Q: What surface does this minibinder cover on its target, phosphoribosyl-ATP pyrophosphatase from Pseudomonadota?

A: It covers a mostly helical face crowded with glutamates and aspartates, alongside a patch of aromatic, hydroxyl-bearing and basic residues. Every structure and outcome here is a computer prediction, with nothing measured.

Q: The target sequence is: MKPPSGQDIFAVLDRALAERSQADAAKSYTASLYAGGTEKICAKISEEADEVVEAAAENDDNHVVHEIADLWFHCMVLLQSRGLNAQAVQDELARRFGVSGHDEKAARHGGGESRHD

The 94-residue starting binder is: DIEDLSMHIRSLARDPPAEVAAVLDGAPDSPLIAEAAMTLYRRLTRRVAKFAREGDPGLPGAREAREIVRRQLEERAPSAPPELRAEIERLLSQ

A model of the two together, with the target as the first chain:
């Protein structure tokens, strides 16, 4: 069965963000973030985190999803600026929850499924 | 790169009005740009309400930035696909 739409979205975004690291900072927002360095990138992360918190205080779930996506985008820029990518975060989460990138269904016996979306 | 510009526009809510104007004036006529501008408008609307409630000195700048985005949305709506135009018009009527 083909993976659902969006299974590769983090890989797609990582590639796009990496390619933009070579762009002119005067013409590319992402390139301007890299040029501003950790301080600028972290400032945008903090701003977007505030937007997520404000969205959560409203009764608009679609707004929450949009703000989290923008937060994740800037977090992914930070990862790329450090020579990392979204896979590193996914690997860390998998380690914490006992899920390998191989096959989490086979690792469960009589318990609930590991989630796969 | 239009996706990169879309992210830029969405991220302007805390930037000076002059920067908001400069980025939007240079942006192509595209549904993706209009959607980004709608998001920015919603963010600025929330900031205006927050700043008014708190008595924040940033209120005039937030209002000015929102007005710039409103004008951009008004300029783009006539050429937008019908569903997007309806969404813009609804947003601006609030």
């Amino acid at each position: 069965m083909k993976p659902p739409s969006g299974q590769d979205i983090f890989a797609v975004l990582d590639r796009a963000l990496a390619e933009r690291s070579q762009a002119d900072a005067a013409k590319s927002y992402t390139a301007s973030l890299y040029a501003g360095g950790t301080e600028k990138i972290c400032a945008k992360i903090s701003e977007e985190a505030d937007e997520v918190v404000e969205a959560a205080a409203e009764n608009d779930d679609n707004h929450v999803v949009h703000e989290i996506a923008d937060l994740w985008f800037h977090c992914m820029v930070l990862l790329q600026s450090r020579g990392l990518n979204a896979q590193a975060v996914q690997d860390e989460l998998a380690r914490r929850f006992g899920v390998s990138g191989h096959d989490e269904k086979a690792a469960r016996h009589g318990g609930g499924e590991s989630r796969h979306d | 790169d239009i996706e990169d510009l879309s992210m830029h526009i969405r991220s302007l809510a805390r930037d000076p009005p002059a920067e908001v104007a400069a980025v939007l004036d240079g942006a192509p006529d595209s549904p993706l740009i209009a959607e980004a501008a709608m998001t920015l408008y919603r963010r600025l609307t929330r900031r205006v309400a927050k700043f008014a409630r708190e008595g924040d000195p940033g209120l005039p700048g937030a209002r000015e930035a929102r007005e710039i985005v409103r004008r951009q949305l008004e300029e783009r709506a006539p050429s937008a696909p019908p569903e997007l135009r309806a969404e813009i018009e609804r947003l601006l009527s609030q």

Each variant carries substitutions in the binder and is compared with the parent, the best design so far. What does M7N/S11L/R46H do?

A: It ranks far worse. In the parent, M7 rests against the target's Y29, D70 and F73, S11 hydrogen-bonds to target Y29, and R46 forms salt bridges with target E58 and E67. The variant cannot be placed reliably on the target, so its contacts are unknown and no single substitution can be blamed.

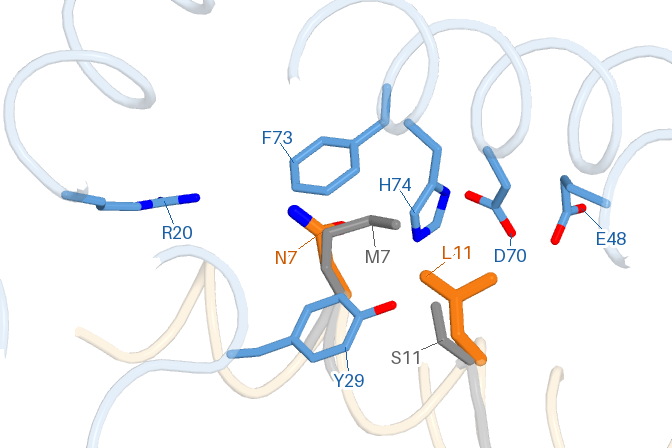
S11L and M7N are overlaid on the parent's pose near target Y29, D70 and F73, with old side chains gray, new ones orange and target residues blue. Dashes in these pictures mark polar contacts in a single prediction; some don't hold up in repeat predictions, and the text doesn't count them.

Q: What about R43K, in helix 3?

A: Predicted affinity increases, and this variant becomes the parent. Lysine keeps arginine's salt bridges to target E48, E67 and D70 and its contact with E51, while also settling against E67. Elsewhere, binder S11 gains a hydrogen bond to target H74, and binder R10 and R14 fit against target D70 and D50, respectively. The charge is unchanged, so lysine's more compact tip may simply suit this acidic cluster better.

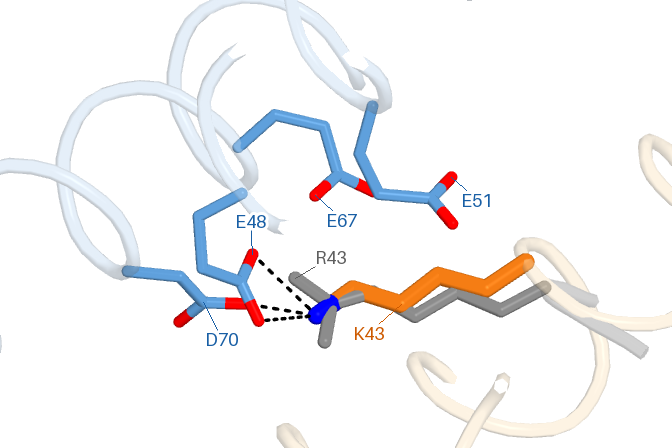
R43K is shown with target E48, E51, E67 and D70.

Q: And K43Q at the same position?

A: The variant is predicted to bind worse. Glutamine still lies against target E51 and E67 and hydrogen-bonds to E67, but lysine's salt bridges disappear. A neutral amide apparently cannot replace a positive charge among these carboxylates.

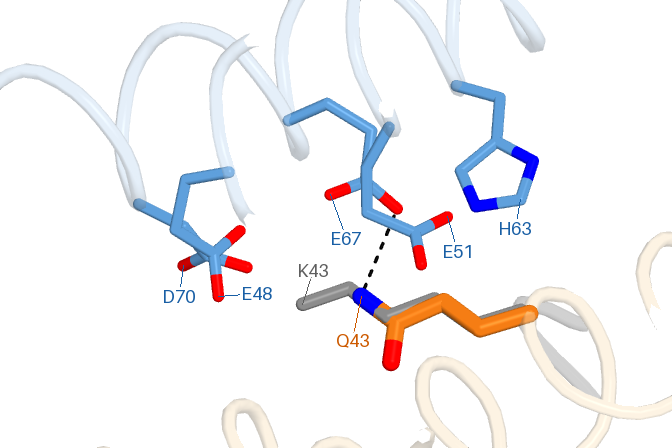
K43Q is shown among target E48, E51, E67 and D70.

Q: How does R10F, in helix 1, fare?

A: It is predicted to be harmful. Arginine lies against target D70, which phenylalanine only grazes, and the hydrogen bonds from binder S11 to target H74 and binder R42 to target H63 are lost. An aromatic ring seems a poor partner for this acidic spot.

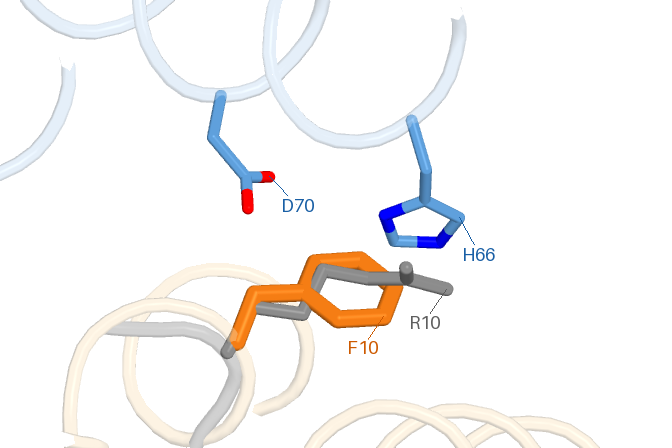
R10F appears beside target H66 and D70.

Q: What happens with R53E, farther along helix 3?

A: It is predicted to be harmless, ranking about level with the parent, which is retained. Arginine only brushes target E58, and glutamate makes no lasting contact. Although binder R14 loses a salt bridge to target E51, position 53 looks peripheral enough to tolerate a charge reversal.

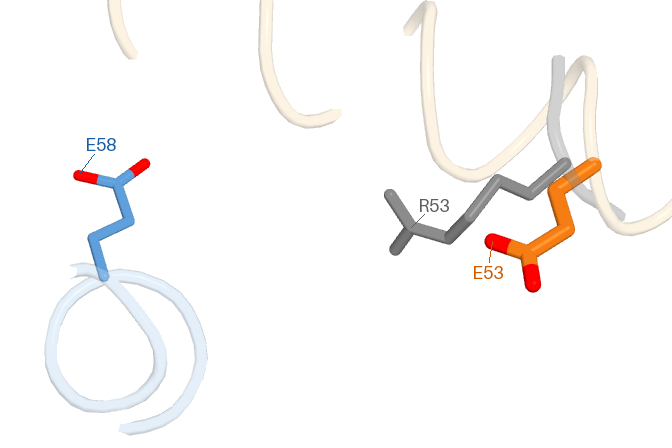
R53E is shown with target E58.

Q: And the same reversal at position 10, R10E?

A: Predicted affinity decreases sharply. Where arginine rests against target D70, glutamate brings a negative charge close to it, and binder S11 loses its hydrogen bond to target H74. Repulsion plausibly explains why this costs more than the neutral phenylalanine.

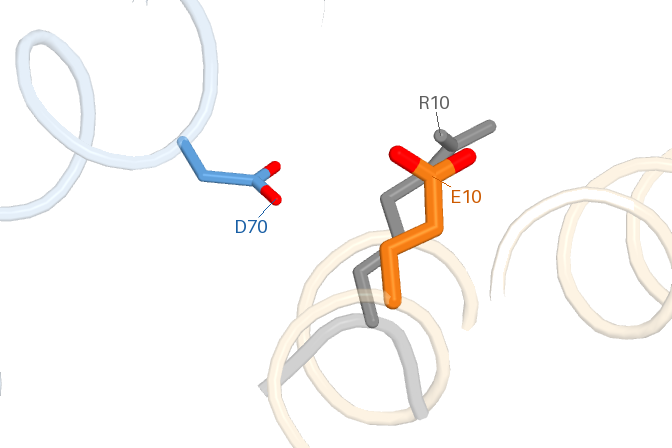
R10E appears next to target D70.

Q: What comes of M7L/A13N/R14E, in helix 1 and the following loop?

A: This combination ranks far worse. Leucine touches target Y29 and F73, whereas methionine touches D70 and F73, and binder N13 gains a hydrogen bond to target E51. R14E gives up salt bridges to target D50 and E51 and puts a negative charge near E47. That reversal is a reasonable suspect, though its effect is not isolated.

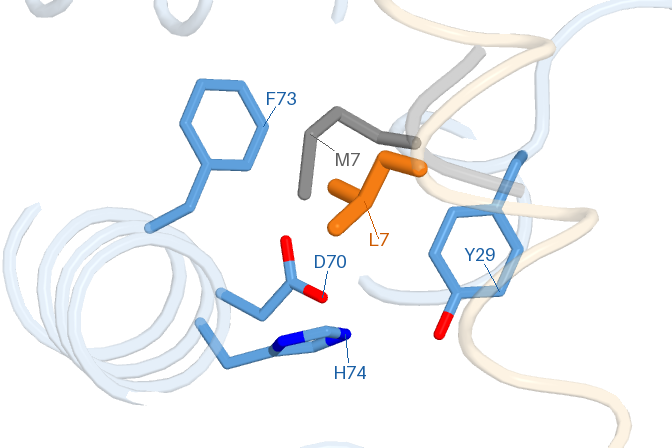
M7L is shown with target Y29, D70, F73 and H74.

Q: How about A13Y/R14Y/R46N?

A: It is predicted to bind much worse. Binder Y13 adds hydrogen bonds and packing around target E47, E48 and E51, where alanine hardly reaches. However, R14Y removes salt bridges to target D50 and E51, and R46N trades those to target E51 and E67 for a hydrogen bond to E58. The new contacts, including a bridge from binder R47 to target E51, seem unable to repay the loss of both arginines.

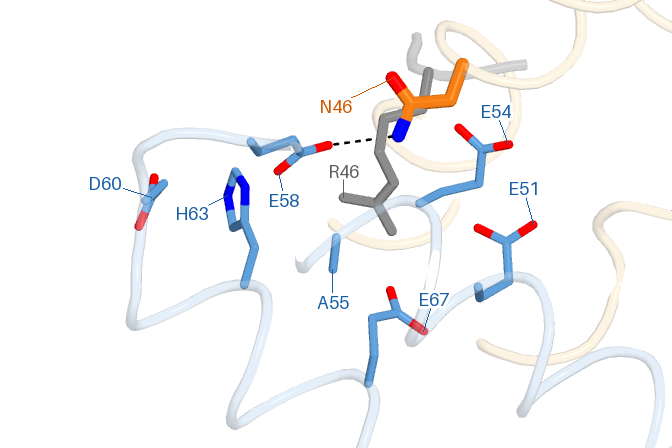
R46N is shown near target E51, A55, E58 and E67.

Q: What does S11E do in helix 1?

A: Predicted affinity decreases. Glutamate keeps the backbone hydrogen bond to target K44 and adds a salt bridge to it, but loses serine's hydrogen bond to target H74 and sits near the target's E47, E48 and D70. The acidic surroundings probably outweigh the favorable pairing, and the extra bulk may also matter.

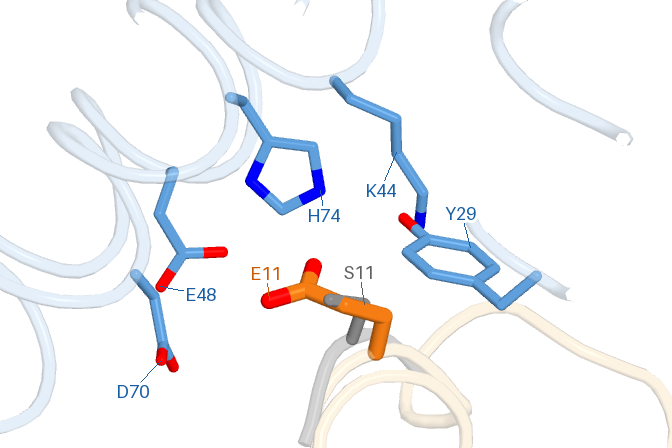
S11E appears among target Y29, K44, E48, D70 and H74.

Q: And D4N, near the start of that helix?

A: It is predicted to be very harmful. Aspartate forms a salt bridge with target R20 and hydrogen-bonds to target S28, T30 and the backbone of Y29 and T30. Asparagine retains only the bonds to T30 and packing against Y29. The side chains are nearly the same size, which suggests that this site depends on a carboxylate, with its charge and its two accepting oxygens.

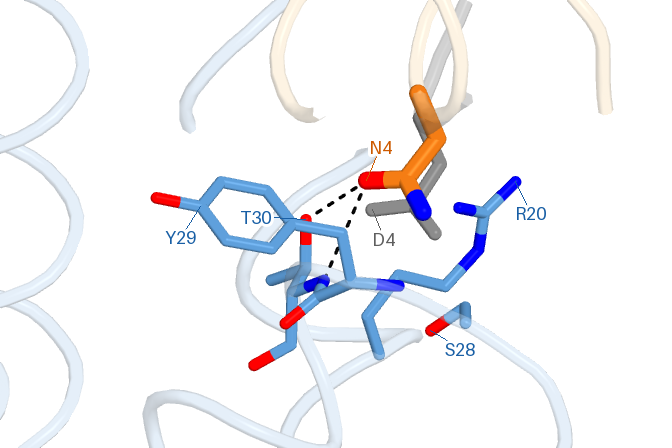
D4N is shown with target R20, S28, Y29 and T30.

Q: How does K43H compare with the parent?

A: It ranks far worse. Like glutamine, histidine touches target E51 and E67 and hydrogen-bonds to E67, without lysine's salt bridges. Histidine is mostly uncharged at neutral pH, and its short, rigid ring may adapt less readily than glutamine does.

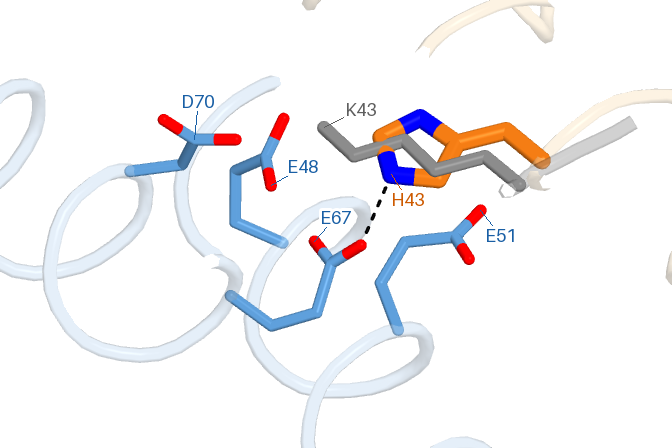
K43H appears with target E48, E51, E67 and D70.

Q: What is the result for R10W/S11D/K43Y?

A: Predicted affinity decreases greatly. The parent's residues here engage target D70, H74 and the acidic cluster around E67, but the variant has no trustworthy pose for comparison. Removing two positive charges and adding a negative one probably suits this face poorly, in line with the single substitutions at these positions.

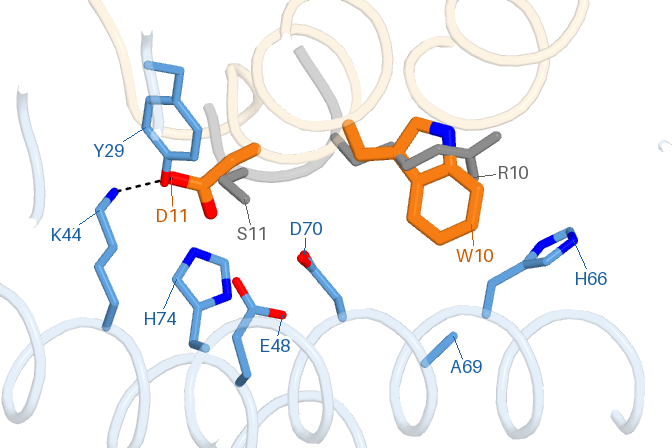
S11D and R10W are shown near target Y29, K44, H66, D70 and H74.

Q: And D4E/A27P/K43R?

A: The variant is predicted to bind far worse. Binder E4 keeps aspartate's salt bridge and hydrogen bonds but no longer lies against target Y29, while binder loop position 27 has no stable contact before or after. R43 keeps lysine's salt bridges, and binder R42 loses its hold on target H63. Undoing R43K probably contributes, but the contacts do not readily explain so large a drop.

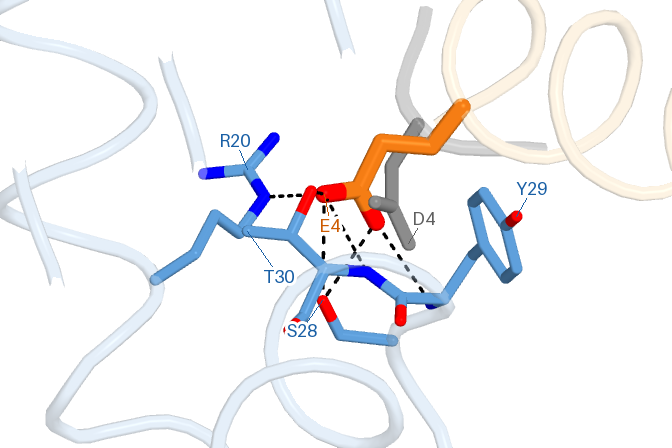
D4E appears with target R20, S28, Y29 and T30.

Q: What about I9V/T39S/K50R, spanning helices 1 and 3?

A: It is predicted to be helpful, and all three substitutions join K43 in the new parent. Binder position 9 makes no persistent contact either way, and S39, like threonine, only skims target D70. Binder R50 forms a salt bridge with target E54, which lysine scarcely reaches. That bridge is the most visible explanation, but no variant separates it from the other two substitutions.

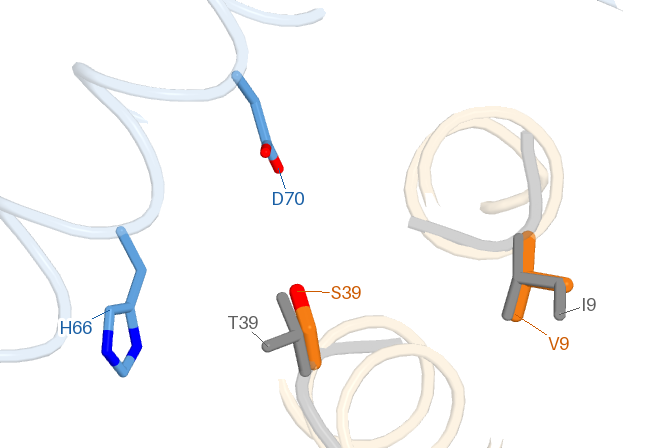
T39S and I9V are shown with target H66 and D70.

Q: How does S11Q fare?

A: It ranks worse. Glutamine gains a hydrogen bond to target E48 but gives up serine's bonds to target Y29 and H74, and binder D15 loses its salt bridge to target K44. Since both glutamine and glutamate fall short, the position seems to favor serine's small size and hydroxyl group, beyond any effect of charge.

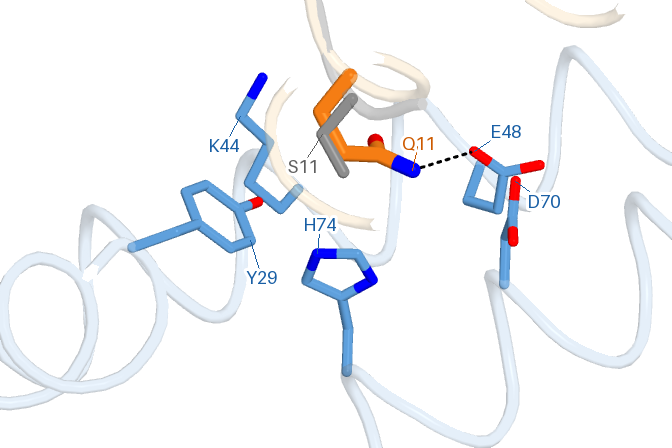
S11Q is shown among target Y29, K44, E48 and H74.

Q: What does K43L do?

A: Predicted affinity decreases steeply. Leucine loses the salt bridges to target E48, E67 and D70 and makes only glancing contacts. Nearby, binder R46 also loses its bridges to target E51 and E67. A short hydrocarbon side chain presumably leaves these carboxylates without the partner they need.

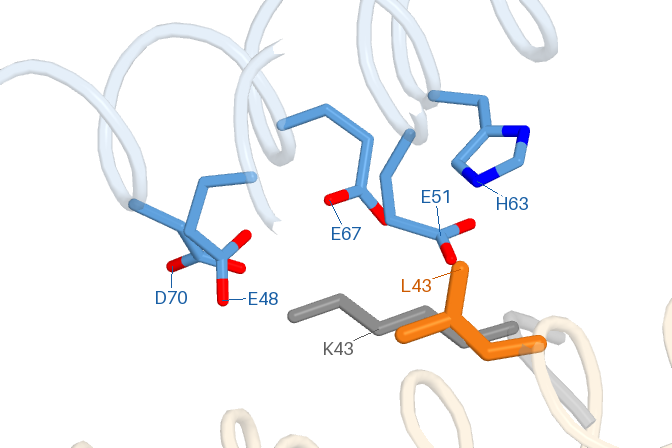
K43L appears near target E48, E51, H63, E67 and D70.

Q: And M7L/R42H/R50G?

A: Together they are predicted to be very harmful. Leucine keeps methionine's contacts with target Y29 and F73 but exchanges D70 for H74, and binder H42 preserves arginine's interactions with target H63. R50G removes the salt bridge to target E54, and glycine may also loosen helix 3. Both variants containing M7L rank far worse, but each also loses a salt-bridging arginine, so leucine's own effect remains unknown.

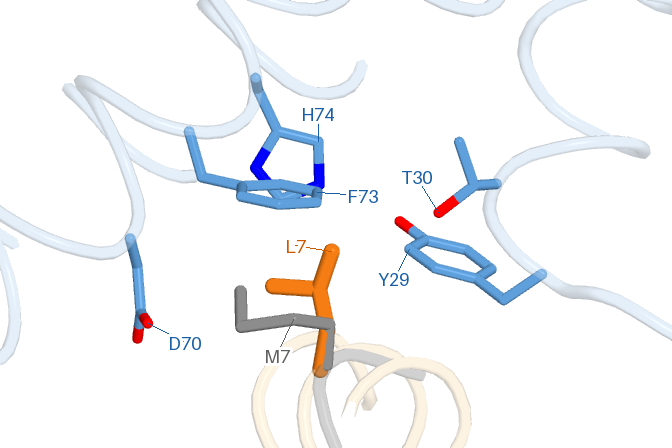
M7L is shown beside target Y29, D70, F73 and H74.

Q: What happens with R46H alone?

A: It is predicted to bind worse. From helix 3, arginine forms salt bridges with target E51, E58 and E67, whereas histidine merely rests against E58. Both reach and positive charge are likely to matter for spanning these glutamates.

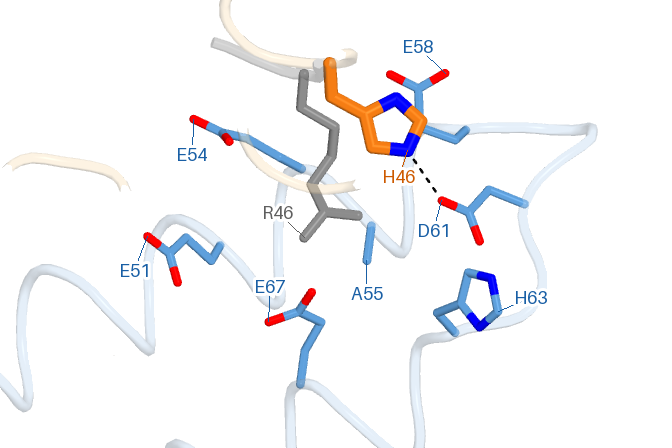
R46H appears with target E51, E54, E58 and E67.

Q: How about D1G/K43R/R46Q?

A: This variant ranks far worse. D1G removes the salt bridge from the binder's first residue to target R20, and R46Q replaces the bridges to target E51, E58 and E67 with faint contacts. Binder R43 keeps lysine's bridges but not its packing against target E67. Other variants suggest costs at positions 43 and 46, while the share due to D1G is unresolved.

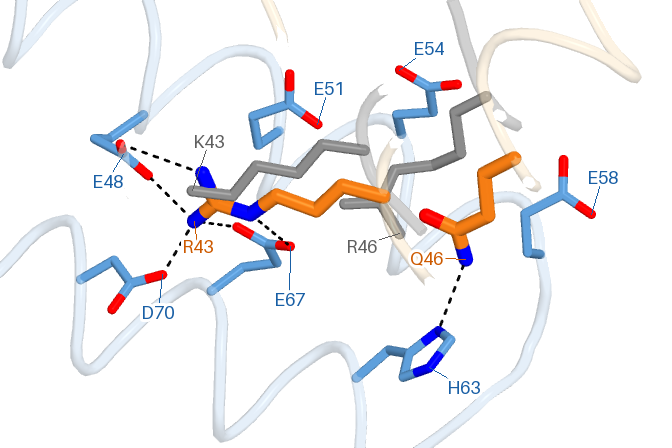
K43R and R46Q are shown with target E48, E51, E58, E67 and D70.

Q: Which design ranks best overall?

A: The one carrying I9V/T39S/R43K/K50R, which ranks far better than the start and has a confidently predicted interface. Its sequence is: DIEDLSMHVRSLARDPPAEVAAVLDGAPDSPLIAEAAMSLYRKLTRRVARFAREGDPGLPGAREAREIVRRQLEERAPSAPPELRAEIERLLSQ

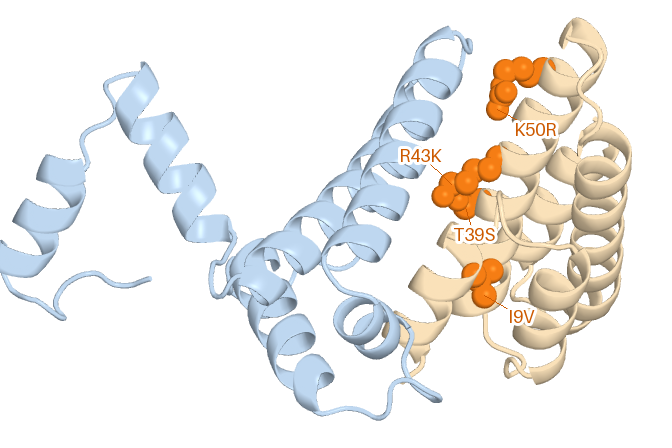
The whole final complex shows the target in pale blue and the binder in pale orange, with side chains that differ from the start as orange spheres.

Q: What does this target want from a binder?

A: The predictions favor positive side chains along its acidic face. On binder helix 3, that means lysine at 43, ahead even of arginine, for target E48, E67 and D70, and arginine at 46 for target E51, E58 and E67. In helix 1, they favor arginine at 10 beside target D70. Binder R14, R42 and R50 engage target D50, H63 and E54, respectively, though their support comes only from combined substitutions.

The neighboring patch calls for different chemistry: aspartate at binder position 4 for target R20 and S28 through T30, and a small serine at 11 for target Y29 and H74. Binder M7 and H8 supply packing against target Y29, and binder D1 and D15 pair with target R20 and K44, although none is varied alone.

The predictions disfavor acids at binder positions 10 and 11, longer side chains at 11, and neutral replacements for D4, R10, K43 or R46. Charge appears to matter most where it meets a partner, since reversing it at the outlying binder position 53 makes little predicted difference.